Engineer: The target is a type II toxin-antitoxin system PemK/MazF family toxin: MFSDKRRGDIWWMVDTHRKPADTCLIRGDRPVIVVSSDSANQTGNTVTVVPMTSSPARLARGDGYCDNVLLLGYGEPSMALPRQVHGADRADLQQYLGHLTDADMRRLDAALQSALGL

The starting nanobody, numbered sequentially, is: QVQLVESGGGVVQTGDSLMLSCTVSGHTDEIRGLGWFRQTPRKQREFVAAIAVRDDSTIYGNSVKGRFTVSRDNAKNMVYLRMNSLKPEDTAVYFCAVKQVAIGSPVSSNYYQYWGQGTQVTVSS

In silico complex, binder last:
């Protein structure tokens, strides 16, 4: 009835897509943030997500670099990568991890607007 | 501090079912997930199953998917592992563990802060 994926949720995503070794795209199983609307999440087999990384190299670039959003208070420091927003199969989001605070979601919203030219 | 005690291990035959229990006590307010891991004497701990506290969402290791089920009873502070269709390769010490880190990988033992002492499961041919 209602989707079990809601905007602002953090899920562990299994990465089912093979990417070339030289890709610039983030790879591997990882936390993702659901950013599709709650109404969109109730229908269809996909959701839209922003991947997260705890890579030391990406964390060292700092909050705001390439529209990235530094997220603290969720266990370990992590960076949301809004320029890599993408669709995902609902079934690949396999374990609920948490939910962004309203303040962090607003920061991510602003970063997405910047990244997407809206 | 969180304390974990596993029970229900034993010797069974190939094809049998067994249910492990884990009693969770102490400061449980910050628990985000509970996991089961297993270890044989010469291998690193292998991820078996995990369950998130918020919504009971589950994830399983590939070698046990379809045969094992993790579940909880929050009122009793218990987590369970139902093991069906047991094979000799399931022989191991089984540990329950608590994850307090929200965004840490549910399948990596590095993100689990508290561990039980383990219960032996032996599956004979």
């Amino acid at each position: 009835m209602f989707s079990d994926k809601r905007r602002g949720d953090i899920w562990w995503m299994v990465d089912t897509h093979r990417k070339p070794a030289d890709t610039c795209l983030i790879r591997g199983d990882r936390p993702v943030i659901v950013v599709s609307s709650d109404s969109a999440n109730q229908t269809g087999n996909t959701v839209t997500v922003v991947p997260m990384t705890s890579s030391p190299a990406r964390l060292a670039r700092g909050d705001g670099y390439c529209d990235n959003v530094l997220l603290l208070g969720y266990g370990e420091p992590s960076m949301a990568l809004p320029r890599q927003v993408h669709g995902a199969d609902r079934a690949d989001l396999q374990q609920y991890l948490g939910h962004l605070t309203d303040a962090d979601m607003r920061r991510l919203d602003a970063a997405l607007q910047s990244a997407l030219g809206l | 501090q969180v304390q974990l005690v596993e029970s229900g291990g034993g010797v069974v035959q190939t094809g049998d079912s067994l249910m492990l229990s884990c009693t969770v006590s102490g400061h449980t307010d910050e628990i985000r997930g509970l996991g089961w891991f297993r270890q044989t004497p010469r291998k690193q701990r292998e991820f078996v199953a995990a369950i998130a506290v918020r919504d009971d969402s589950t994830i399983y290791g590939n070698s046990v998917k379809g045969r094992f089920t993790v579940s909880r009873d929050n009122a009793k502070n218990m987590v369970y592992l139902r093991m069906n269709s047991l094979k000799p390769e399931d022989t191991a010490v089984y540990f329950c563990a608590v994850k307090q880190v929200a965004i840490g990988s549910p399948v990596s033992s590095n993100y689990y802060q508290y561990w039980g002492q383990g219960t032996q499961v032996t599956v004979s041919s």

Analyst: Every structure and outcome here is computed, with each effect judged by comparing predicted interfaces rather than by measurement.

Engineer: What does Q100F in the nanobody's CDR3 do?

Analyst: It comes out far behind the parent, our best design so far, and the prediction no longer places the binder reliably. Gln100 has no stable contact with the target, so lost contacts don't explain this. The ring may disturb the shape of CDR3.

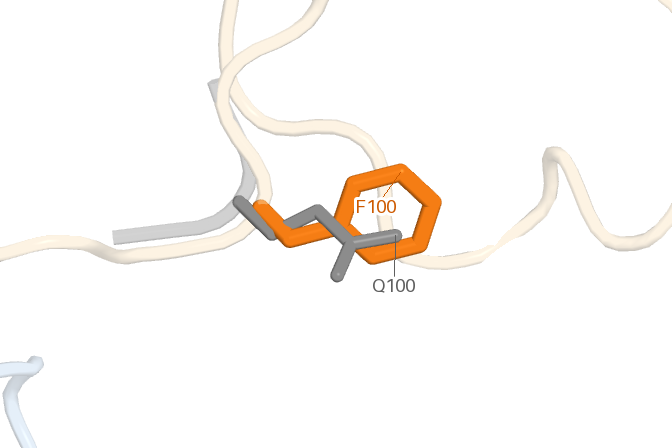
Q100F is overlaid on the parent's pose, with the old side chain gray and the new one orange, and no target residue, otherwise blue, near enough to show. In every panel, a dashed line is a polar contact in that particular model; the text follows the consensus of the predictions, so the two can differ.

Engineer: And A102P, in the same loop?

Analyst: That one is about level, so the parent stays. Ala102 rests against the target's Tyr74 and shares a backbone hydrogen bond with it. Proline, which has no backbone NH, only grazes Tyr74 and Gly75, and the binder's Arg54 also loses its hydrogen bond to the target's Tyr96. Those bonds appear dispensable here.

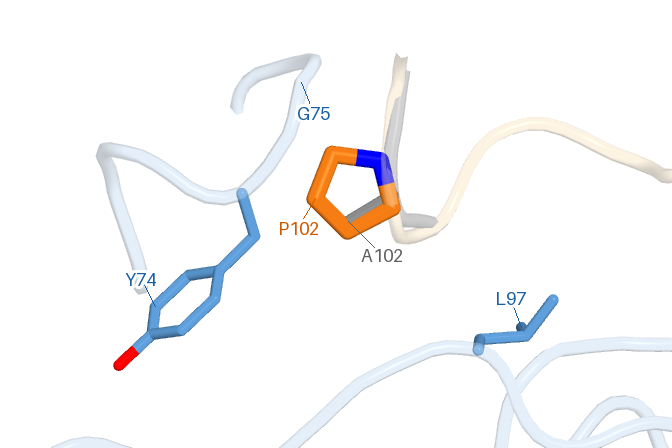
A102P is shown with the target's Tyr74, Gly75 and Leu97.

Engineer: What about S57D+I103T?

Analyst: The pair falls far behind, with no dependable placement. In CDR2, Ser57 sits against the target's Trp11 and hydrogen-bonds with Gln95 and the Tyr96 backbone. In CDR3, Ile103 nestles among the target's Ile10, Met52, Tyr74 and Glu76, bonding backbone to backbone with Tyr74. A charge at one site or a hydroxyl at the other could be costly, but this candidate can't separate them.

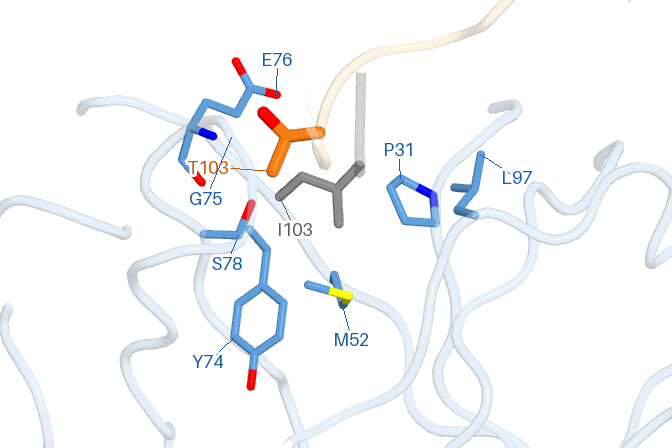
I103T is overlaid on the parent's pose near the target's Met52, Tyr74 and Glu76.

Engineer: How does S105P fare?

Analyst: It comes out behind in the prediction. Serine and proline both lie against the target's Trp12, so the contacts offer no explanation. Proline may restrict CDR3 unfavorably, especially with the binder's Pro106 next door.

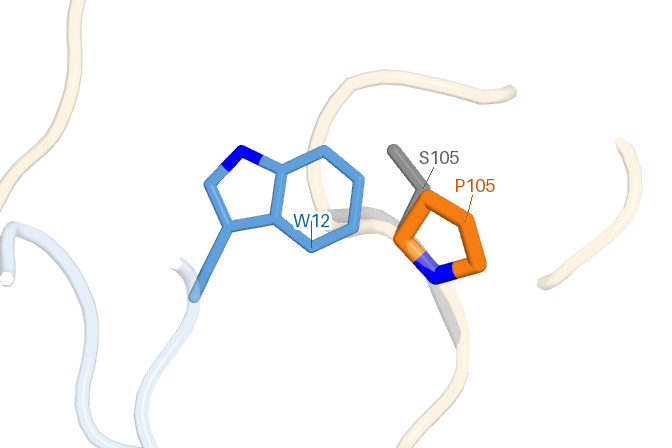
S105P is shown beside the target's Trp12.

Engineer: And I103T by itself?

Analyst: Behind again, and the binding pose becomes uncertain. Threonine is branched like isoleucine, but it is smaller and brings a hydroxyl to the mostly oily pocket around the target's Ile10, Met52 and Tyr74. The drop is smaller than with S57D included, which suggests that the aspartate adds a cost of its own.

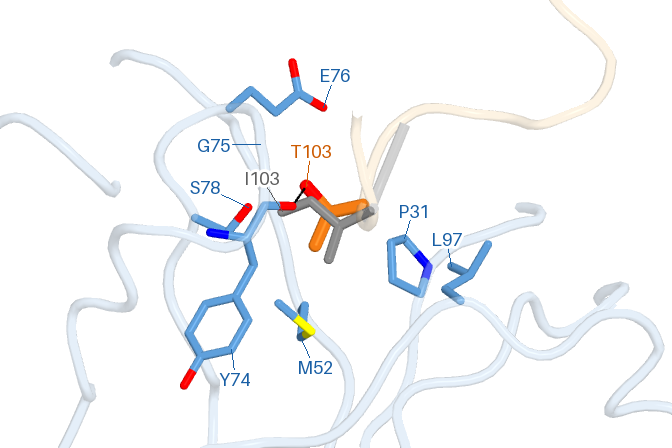
I103T is shown among target residues including Pro31, Met52 and Tyr74.

Engineer: What happens with I103Y+P106L?

Analyst: This candidate trails by a wide margin and has no trustworthy pose. Tyrosine may be too large for the pocket Ile103 occupies. Replacing Pro106, which touches the target's Trp12 and Gln95, also removes a constraint on the loop. Either edit could be responsible.

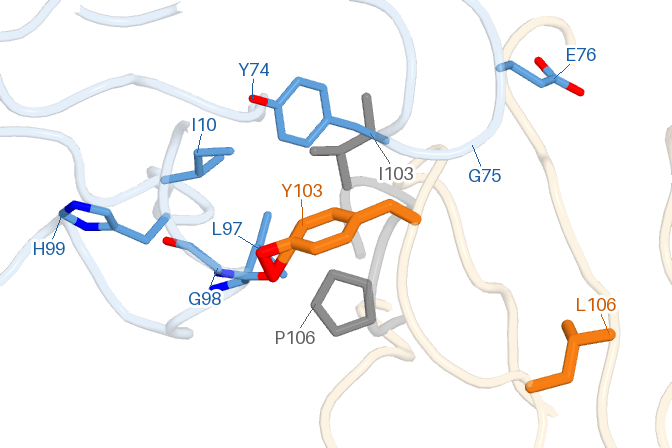
I103Y+P106L is shown with target residues including Ile10, Tyr74 and Leu97.

Engineer: How about V53T+Q100F?

Analyst: It lands far behind, and the binder's position is unresolved. Neither Val53 in CDR2 nor Gln100 holds a lasting contact with the target. Q100F alone already causes a large drop, so all we learn about V53T is that it doesn't rescue it.

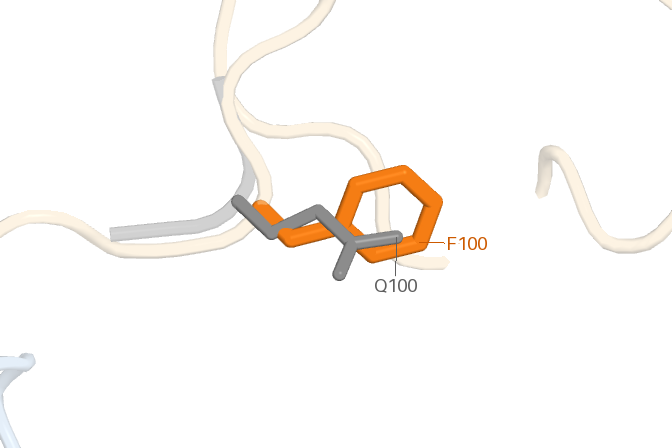
Q100F is overlaid on the parent's pose, with no target residue close enough to appear.

Engineer: What does I103A give?

Analyst: The prediction puts it behind and can't settle on a pose. Alanine is nonpolar, but a lone methyl probably can't span the space between the target's Ile10, Met52 and Tyr74 as isoleucine does. Size seems to matter here along with polarity.

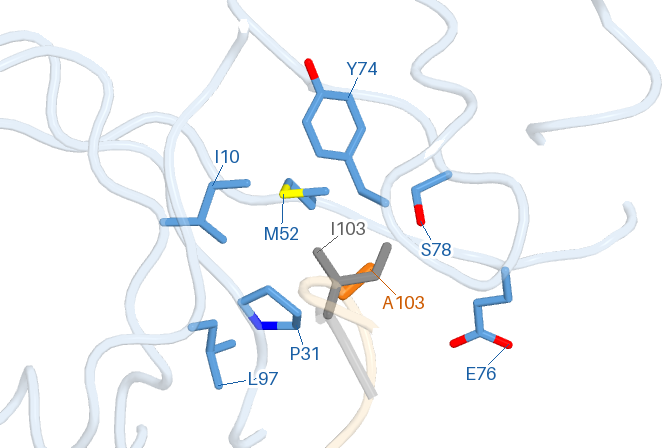
I103A is shown with target residues including Ile10, Met52 and Tyr74.

Engineer: And A102G+I103V?

Analyst: It roughly ties with the parent, which we keep. Gly102 gives up alanine's backbone bond and only brushes the target's Tyr74, Gly75 and Leu97. Val103 retains its own backbone bond to Tyr74 and its contacts with Ile10 and Tyr74, trading Met52 and Glu76 for Pro31. Valine has nearly threonine's shape, so its tolerance in this pair supports a preference for hydrocarbon.

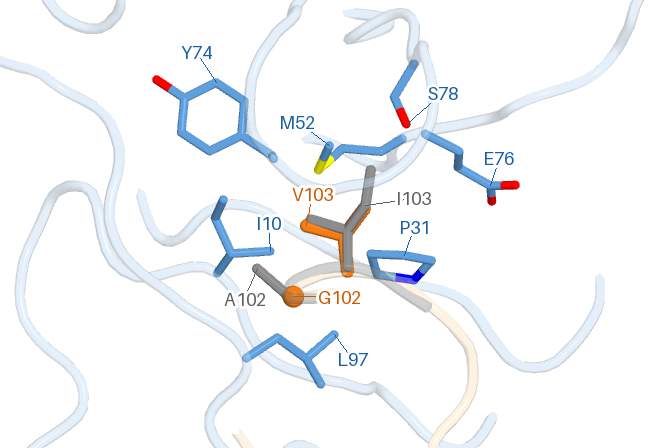
A102G+I103V is shown near the target's Ile10, Pro31, Met52 and Tyr74.

Engineer: What about A50D in CDR2?

Analyst: It finishes far behind, without a credible docking position. Ala50 hydrogen-bonds to the target's Gln95 through its backbone. Aspartate could in principle keep that bond, so the likelier trouble is fitting a larger, charged side chain where a methyl sits.

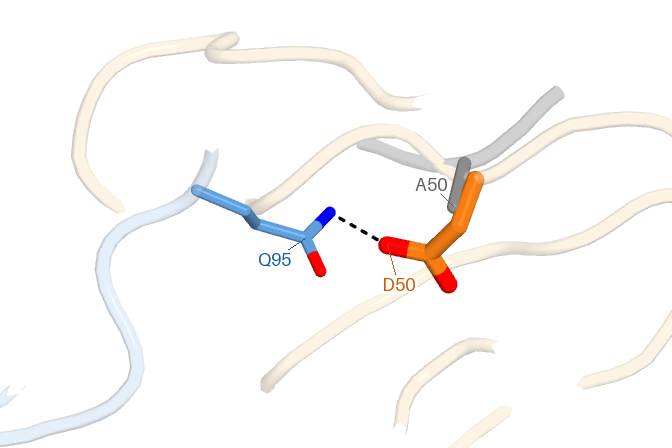
A50D is shown next to the target's Gln95.

Engineer: How does I59L+I103L do?

Analyst: It comes out ahead in the prediction and becomes the parent. In CDR2, Ile59 only skims the target's Trp12, Gln94 and Gln95, whereas Leu59 settles against Trp12 and Gln94. Leu103 keeps Ile10, Met52, Tyr74 and the backbone bond, and exchanges Glu76 for Pro31. The binder's Pro106 loses touch with Gln95. Moving the branch outward may improve the fit at either site, but neither edit can take the credit alone.

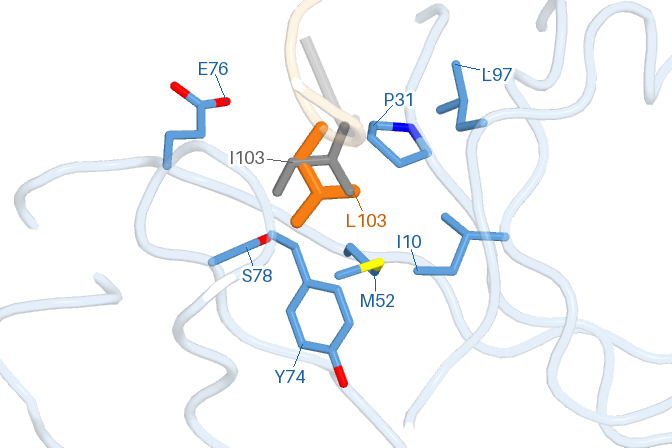
I103L is shown among the target's Ile10, Pro31, Met52 and Tyr74.

Engineer: What does S105M do on this parent?

Analyst: It slips behind. Methionine touches the target's Trp12 just as serine does, and finds no further partner for its extra length. The binder's Asp55 also loses a contact with the target's Tyr96, but the contacts don't clearly account for the result.

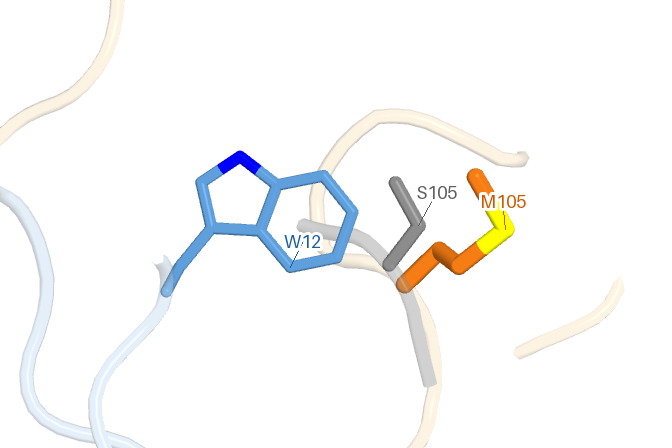
S105M is shown against the target's Trp12.

Engineer: And L103Y?

Analyst: Far behind, with the pose in doubt. Leucine fits among the target's Ile10, Pro31, Met52 and Tyr74, while a rigid ring tipped with a hydroxyl probably overfills that space. This time tyrosine is the only edit, so it can cause a large drop without P106L.

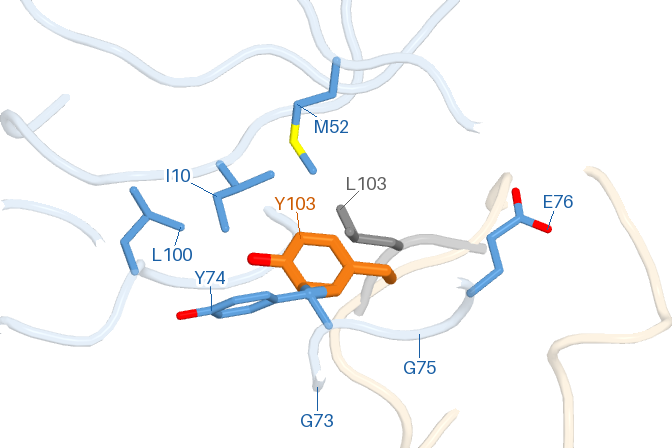
L103Y is shown with target residues including Ile10, Met52 and Tyr74.

Engineer: What comes of R54Y+S105F?

Analyst: The prediction leaves it far behind. In CDR2, Tyr54 still leans on the target's Tyr96 but lacks arginine's hydrogen bond. Phe105 touches Trp12 and reaches the target's Pro31, while the binder's Leu103 loses Pro31 and Asp55 loses Tyr96. Phenylalanine may be crowding the leucine, though the two edits' effects can't be told apart.

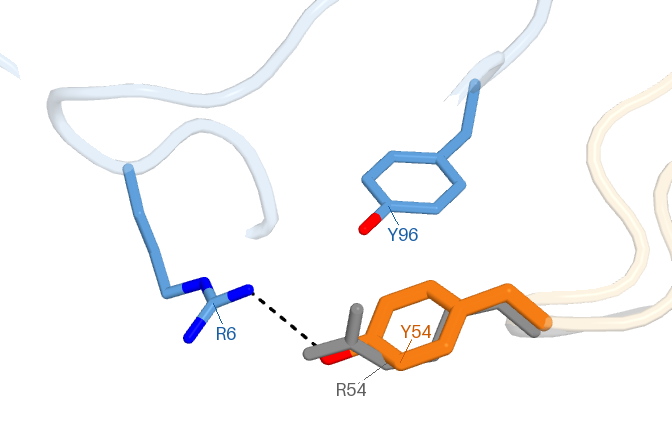
R54Y is shown with the target's Arg6 and Tyr96.

Engineer: How about L59M+V101L?

Analyst: That candidate comes out behind. Met59 keeps the target's Trp12 and Gln94 and adds Gln95, which the binder's Pro106 also regains. But Leu101 loses valine's contact with the target's Gly75, Ala102 lets go of Tyr74, and Arg54 no longer hydrogen-bonds to Tyr96. A shift in CDR3 is plausible, though A102P gives up similar contacts without falling behind, and neither edit is tested alone.

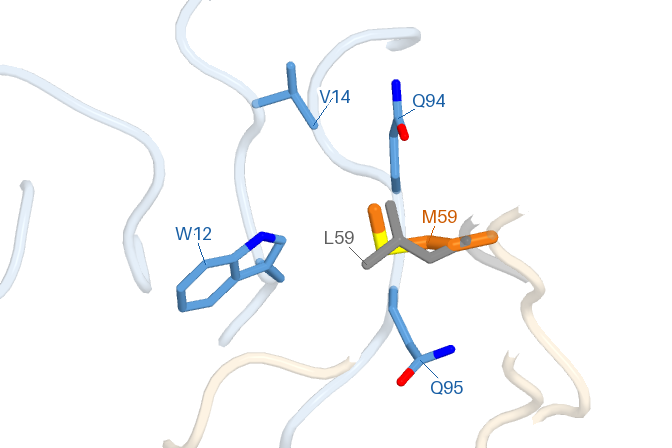
L59M is shown with the target's Trp12, Val14, Gln94 and Gln95.

Engineer: What does A52T do?

Analyst: It drops far behind, and the binder has no well-defined placement. Ala52 in CDR2 sits directly against the target's Gln95. There is probably too little room for threonine's added methyl and hydroxyl.

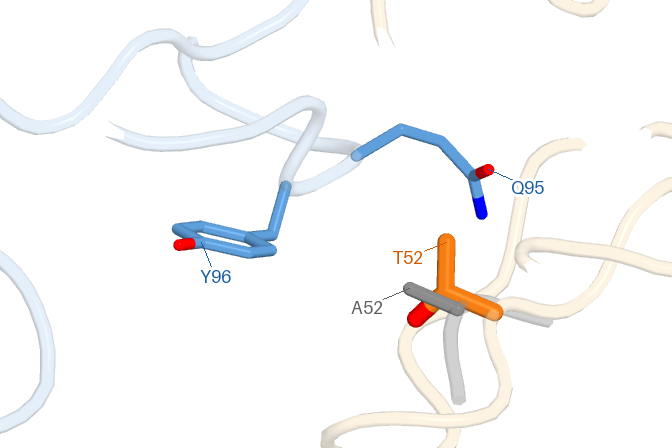
A52T is shown beside the target's Gln95 and Tyr96.

Engineer: And V107Y in CDR3?

Analyst: This edit comes out ahead and is carried forward. Val107 has no persistent target contact, whereas tyrosine lies against the target's Trp12 and Asp29 and hydrogen-bonds to both. Its ring and hydroxyl seem well suited to a patch that is part aromatic and part polar. The binder's Leu59 also gains Gln95. Asp55 loses Tyr96 here too, so that loss need not set a candidate back.

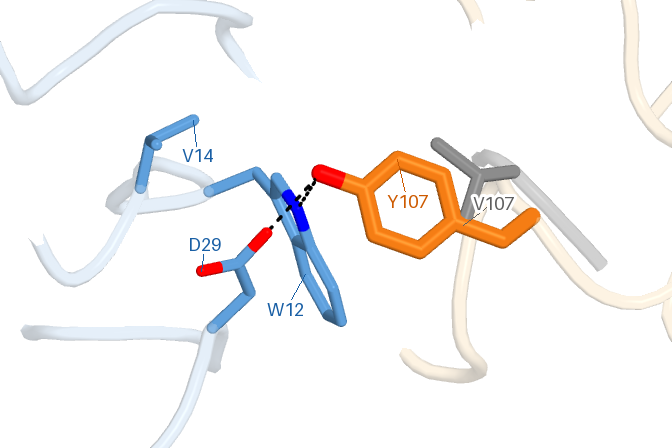
V107Y is shown with the target's Trp12, Val14 and Asp29.

Engineer: Which design is best overall?

Analyst: The one carrying I59L+I103L+V107Y, which comes out far ahead of the start and has a confidently predicted interface. Its sequence is: QVQLVESGGGVVQTGDSLMLSCTVSGHTDEIRGLGWFRQTPRKQREFVAAIAVRDDSTLYGNSVKGRFTVSRDNAKNMVYLRMNSLKPEDTAVYFCAVKQVALGSPYSSNYYQYWGQGTQVTVSS

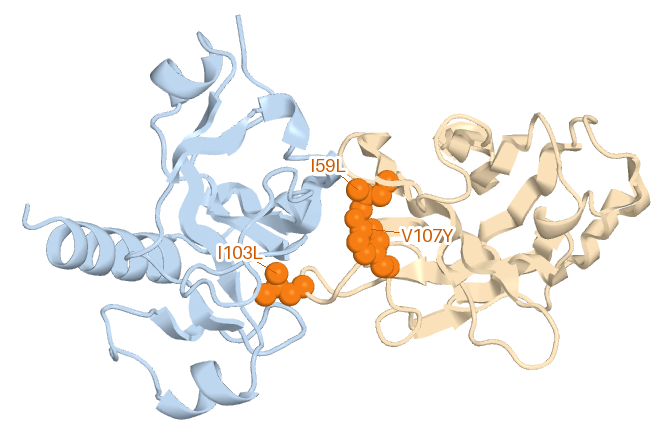
The final complex shows the target in pale blue, the binder in pale orange and the changed side chains as orange spheres.

Engineer: So what does this target want from a binder?

Analyst: The predictions favor a medium-sized aliphatic side chain at binder position 103, tucked against the target's Pro31, Met52 and Tyr74, with a backbone bond to Tyr74. Around the target's Trp12, they favor leucine at 59, introduced together with Leu103, serine at 105, and a tyrosine at 107 that also reaches Asp29.

Along the target's Gln95 and Tyr96, they favor keeping the binder's small Ala50, Ala52 and Ser57. In the final model, the binder's Arg54, Arg32 and Tyr111 also hydrogen-bond to the target's Tyr96, Leu97 backbone and Glu76 respectively, though their individual worth isn't established. Position 102 appears more forgiving.

The predictions argue against alanine, threonine or tyrosine at 103, aspartate at 50, threonine at 52, proline or bulky residues at 105, and probably aspartate at 57. They also disfavor phenylalanine at 100, even though the glutamine there has no lasting contact with the target.